# Refining a minibinder against a PRC-barrel protein

The target is a PRC-barrel domain-containing protein from Candidatus Bathyarchaeota.

Target sequence: MTIVEQLHNKKVITKDEIEVGSISGAVMDDQWRITHLHLALNNETTHKLKYIKPMMGHVNLCLPVHIIENKNEAIYLTKTLEEIKILPGCKTH

Starting binder: DNIFVVHLDLDRKTFYSEDGRTPYTVDEVIRRAEASDQDPDEPGFELILVEGDEEFPLAMNKRGFLRMLRAYRALLQ

All structures and outcomes here are computed predictions, and none has been tested by experiment.

## 1. E18D and A59E

Binder E18, in a loop, has no consistent contact with the target. A59, in strand 4, forms backbone hydrogen bonds with target A26 and M28 and rests against V27.

The double mutant ranks worse and cannot be placed reliably on the target. A large, charged glutamate may fit poorly where the strands pair, but the two mutations' effects cannot be separated. The starting design stays.

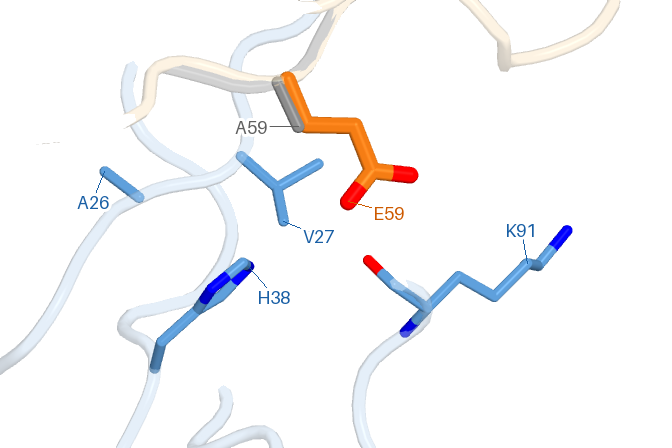
Binder mutation A59E near target A26, V27, H38 and K91, with the old side chain in gray, the new one in orange and target residues in blue. In every panel, a dashed line is a polar contact in that particular model; some don't hold up in repeat predictions, and the text doesn't count them.

## 2. P57T

Binder P57, also in strand 4, lies against target G25 and shares a backbone hydrogen bond with A26.

The modelled interface improves greatly, making this the best design so far. T57 keeps the bond to A26, adds a backbone bond to target S24 and contacts H38 and H93. Proline lacks an amide hydrogen, so threonine probably lets the strand pairing extend. Elsewhere, binder I3 reaches target T92 and F56 reaches S24, while L49 loses target V4 and E51 its hydrogen bond to T2.

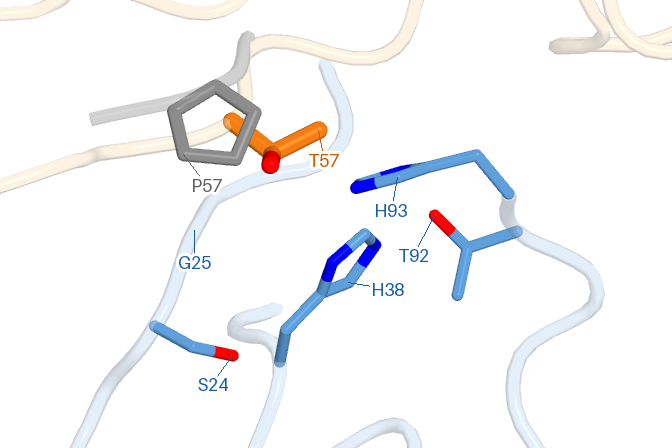
P57T with target S24, G25, H38, T92 and H93.

## 3. G64I

In helix 2, the backbone of binder G64 hydrogen-bonds to target W32.

This mutant ranks far worse and is dropped. I64 presses against target D30 and W32, and the hydrogen bond disappears. Glycine likely allows a close approach that a branched side chain obstructs.

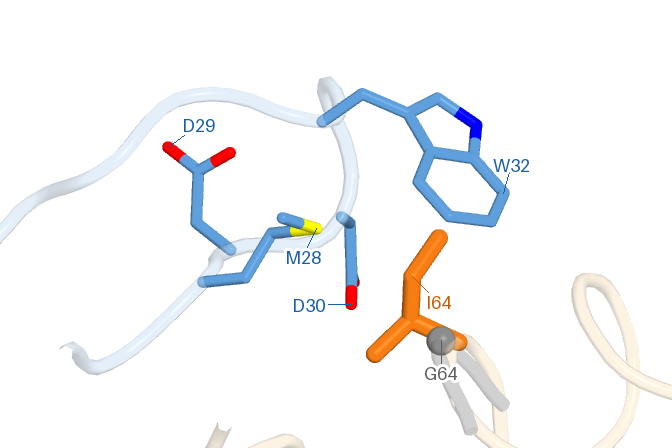
G64I with target M28, D29, D30 and W32.

## 4. F56L

Binder F56 extends from strand 4 into a largely nonpolar patch of target V4, L7, I23, S24, G25 and A26.

The mutation is predicted to be beneficial and is carried forward with P57T. L56 contacts target I3, V4, L7 and G25. Binder L49 regains target V4, and E51 again hydrogen-bonds to T2, though this brings it near the like-charged target E5. The smaller leucine may let this end of the binder settle against the target's helix.

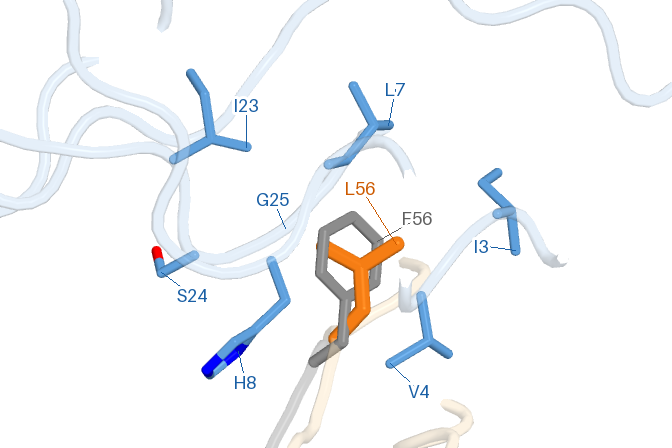
F56L with target I3, V4, L7, H8, I23, S24 and G25.

## 5. G44N

Binder G44 sits in a loop and makes no lasting target contact.

The ranking is about the same, so glycine stays. N44 hydrogen-bonds to target K91, which binder I3 now also touches. A bond to a flexible lysine may gain little, since both partners could otherwise bond to water.

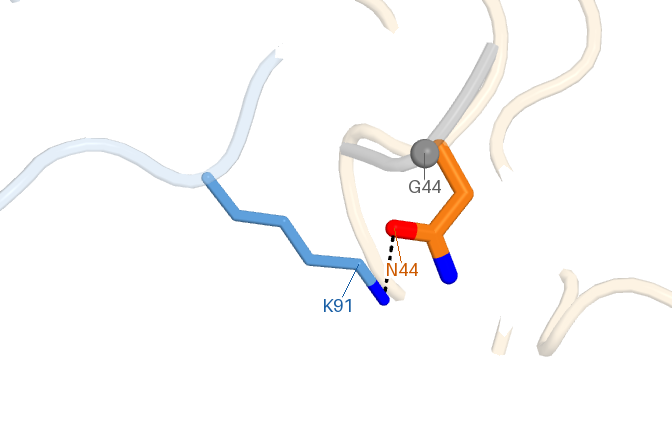
G44N with target K91.

## 6. L10Q

L10, in another binder loop, only grazes target V4.

The mutation is predicted to be neutral and is not kept. Q10 brushes the same residue just as lightly, suggesting that this position does not need a hydrophobic side chain.

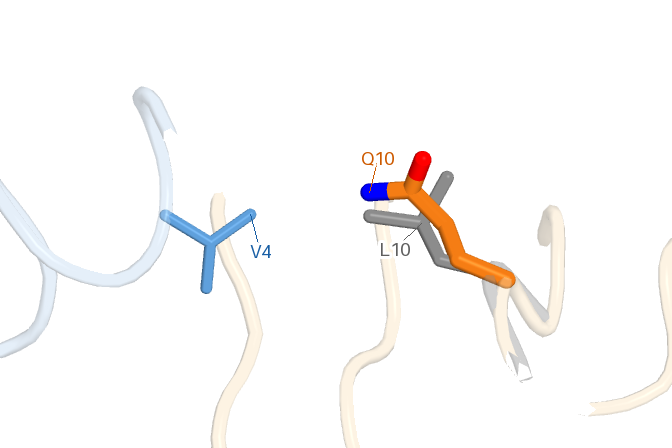
L10Q with target V4.

## 7. E51S

Binder E51, in strand 3, hydrogen-bonds to target T2 and lies along T2, V4 and E5, close to the negative charge of E5.

The modelled interface deteriorates, and glutamate is retained. S51 only skims target V4 and E5 and has no bond to T2; the salt bridge from binder D1 to target K91 also goes. Glutamate's reach seems to be worth more than relief from charge repulsion.

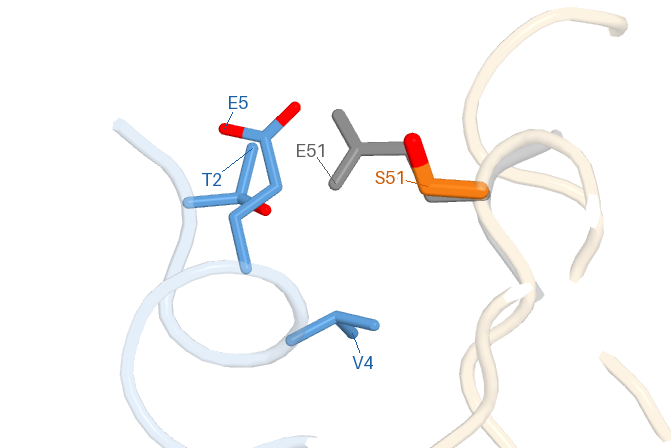
E51S with target T2, V4 and E5.

## 8. E54H

In strand 4, binder E54 leans on target H8.

The mutant ranks level with the best design so far and is set aside. H54 keeps the contact and adds a hydrogen bond to H8. As at position 44, an extra polar bond may merely replace one to water.

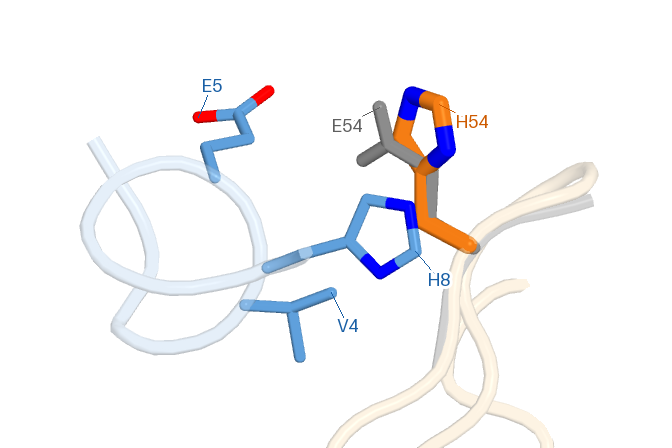
E54H with target V4, E5 and H8.

## 9. M60E and R67L

Binder M60, in strand 4, lightly touches target M28 and W32. R67, in helix 2, lies against W32 and hydrogen-bonds to the backbone of target D30.

Together the mutations are predicted to be strongly deleterious, and both are discarded. No dependable binding arrangement emerges. Glutamate brings charge near nonpolar residues, and leucine cannot make arginine's hydrogen bond, so either or both could be responsible.

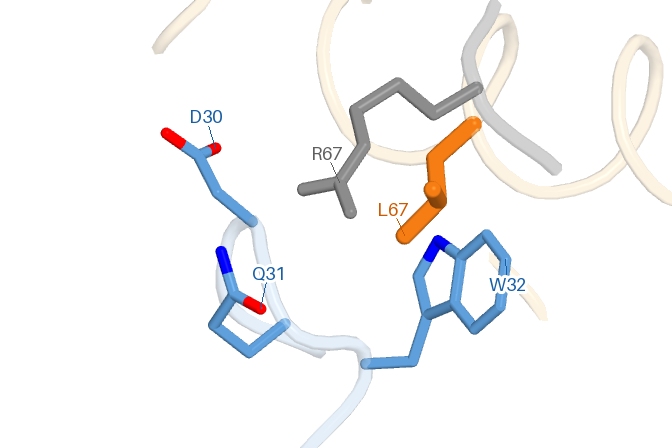
R67L with target D30, Q31 and W32, the mutant overlaid on the earlier design's pose.

## 10. E54T

Threonine now replaces binder E54, the neighbor of target H8.

This mutant ranks worse, so E54 remains. T54 still touches H8, leaving the decline unexplained by contacts. Since histidine is tolerated, a short, branched side chain may simply fit less well here.

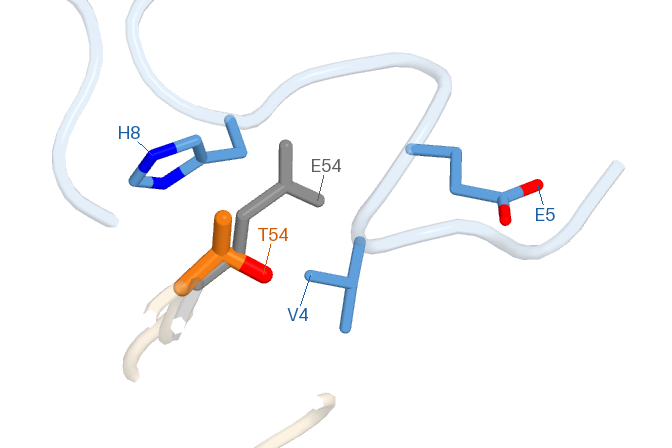
E54T with target V4, E5 and H8.

## 11. L10D

Binder L10, with its glancing contact to target V4, becomes aspartate.

The modelled interface deteriorates sharply, and the mutation is rejected. D10 has no stable target contact. Binder D1 loses its salt bridge to target K91, binder I3 loses T92, and V5 loses H93. Because glutamine is tolerated, the likely problem is aspartate's charge or short length, which may disturb the loop and shift the binder.

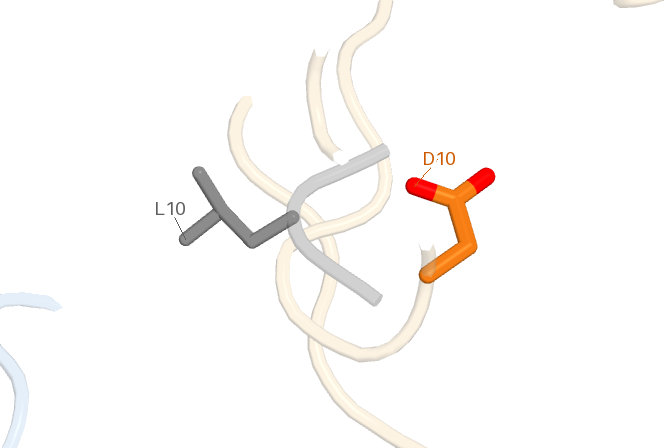
L10D, with the old binder overlaid on the new pose and no target residue near enough to draw.

## 12. L58V

Binder L58, in the middle of strand 4, rests on target M28.

The change is predicted to be deleterious, and leucine stays. V58 still meets M28, and binder I3 gains contact with target K91, so the contacts offer no clear cause. The shorter valine may fill the space less snugly.

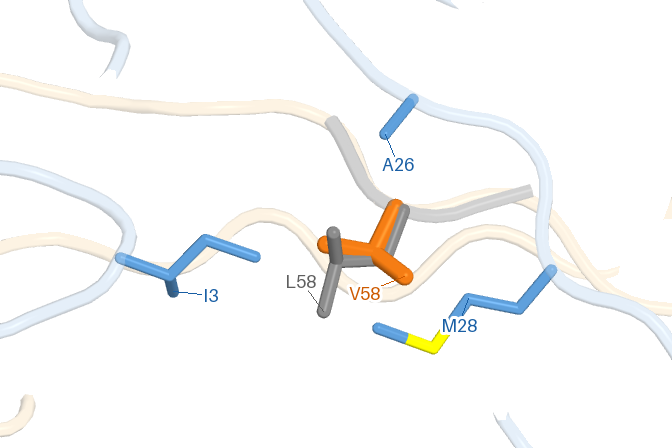
L58V with target I3, A26 and M28.

## 13. V5F and E54K

Binder V5, in strand 1, contacts target H93, while E54 lies against target H8.

The double mutant ranks better and becomes the best design so far. F5 and K54 keep those same partners, and binder I3 gains contacts with target K91 and H93. Phenylalanine offers the histidine a broader surface, and lysine may suit the negative charge of nearby target E5. Neither mutation is tested alone, so the gain belongs to the pair.

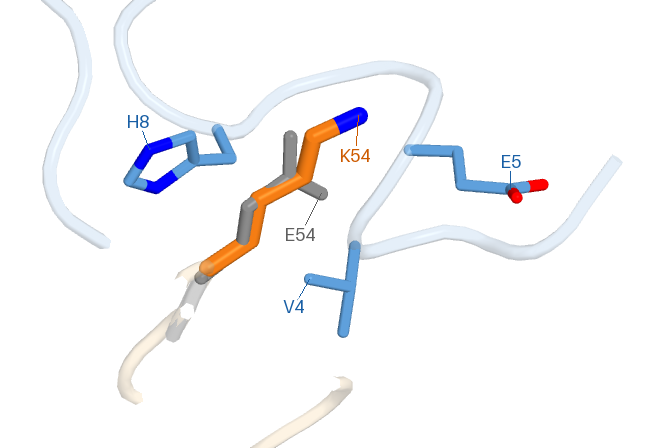
E54K with target V4, E5 and H8.

## 14. E55A

Binder E55, in strand 4, hydrogen-bonds to target H8 through its backbone.

The ranking hardly moves, and E55 is kept. A55 makes the same bond, which suggests that the side chain contributes little.

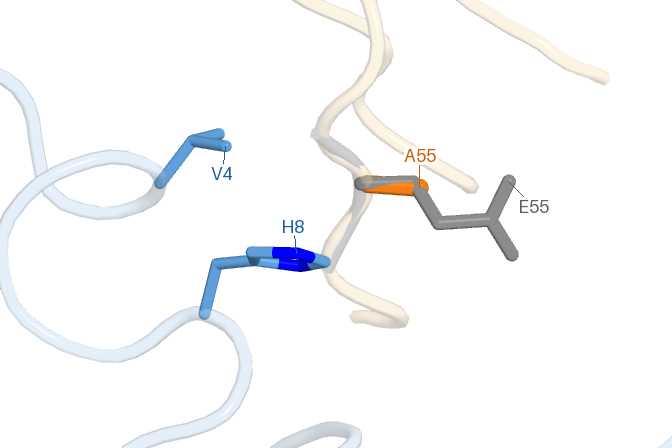
E55A with target V4 and H8.

## 15. K54R

Arginine replaces the recently introduced binder K54, which sits against target H8.

The swap is predicted to be neutral, so lysine stays. R54 also contacts H8, and the two long, positive side chains appear interchangeable here.

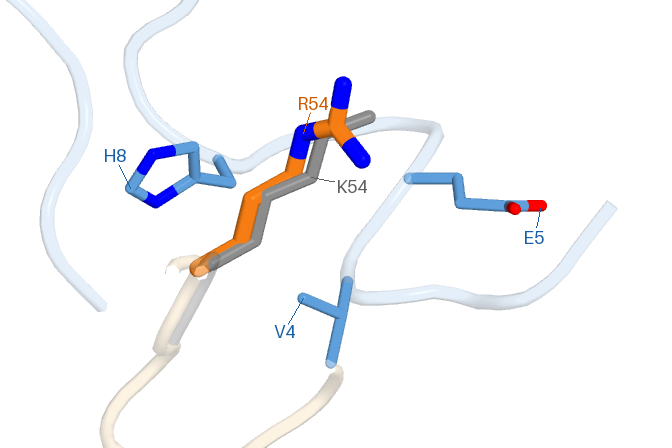
K54R with target V4, E5 and H8.

## 16. P43F

Binder P43 lies in a loop, touching target V27.

The mutant ranks far worse and is not adopted. F43 reaches target K91 and T92 as well as V27, and binder A71 meets W32. However, binder D1 loses its salt bridge to K91, binder I3 loses H93, and E46 no longer lies against T92. The bulky ring probably crowds the target's C-terminal loop, and losing proline may also loosen the binder's own loop.

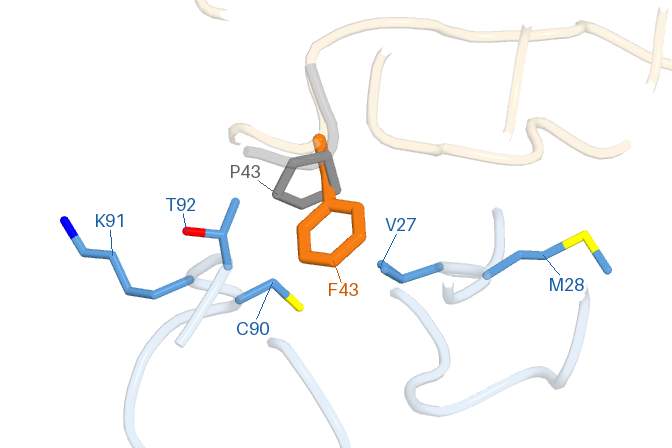
P43F with target V27, M28, C90, K91 and T92.

## The final design

The best design overall is mutant 13, which carries V5F, E54K, F56L and P57T. It ranks far better than the start, and its interface is predicted with confidence.

Final binder: DNIFFVHLDLDRKTFYSEDGRTPYTVDEVIRRAEASDQDPDEPGFELILVEGDKELTLAMNKRGFLRMLRAYRALLQ

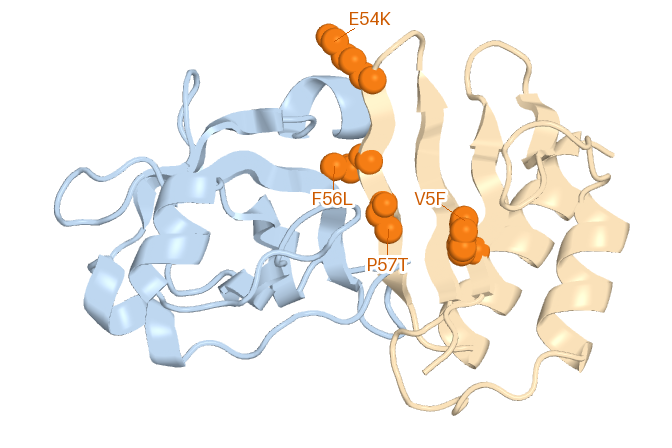
The final complex, with the target in pale blue, the binder in pale orange and side chains that differ from the start as orange spheres.

## What this target wants from a binder

Above all, the predictions favor a binder strand that pairs with the backbone of target S24, A26 and M28. Position 57 does much better with threonine, which has a free backbone amide, than with proline. Around it, leucine beats phenylalanine at 56, facing target I3, V4 and L7, and beats valine at 58, facing M28. Alanine is the safer choice at 59, although glutamate is tried there only in a double mutant.

At target D30 and W32, the models favor glycine at binder position 64 for a close approach. Binder N61 and R63 bond to D30, R67 bonds to its backbone, and R67 and M68 cover W32. These contacts look worth preserving, though none is tested on its own.

Near the target's N-terminal helix, binder position 51 prefers glutamate, which reaches T2, over serine. Position 54 accepts lysine or arginine, and histidine matches glutamate, while threonine does worse. Position 55 seems to matter mainly for its backbone. At the other end of the target, K91, T92 and H93 are held by binder residues including D1, I3, F5 and E46.

The predictions argue against bulk at binder positions 43 and 64, aspartate at 10, and the pairing of M60E with R67L. They give little reward for extra side-chain hydrogen bonds at the rim, and favor extended strand pairing with side chains sized to leave neighboring contacts intact.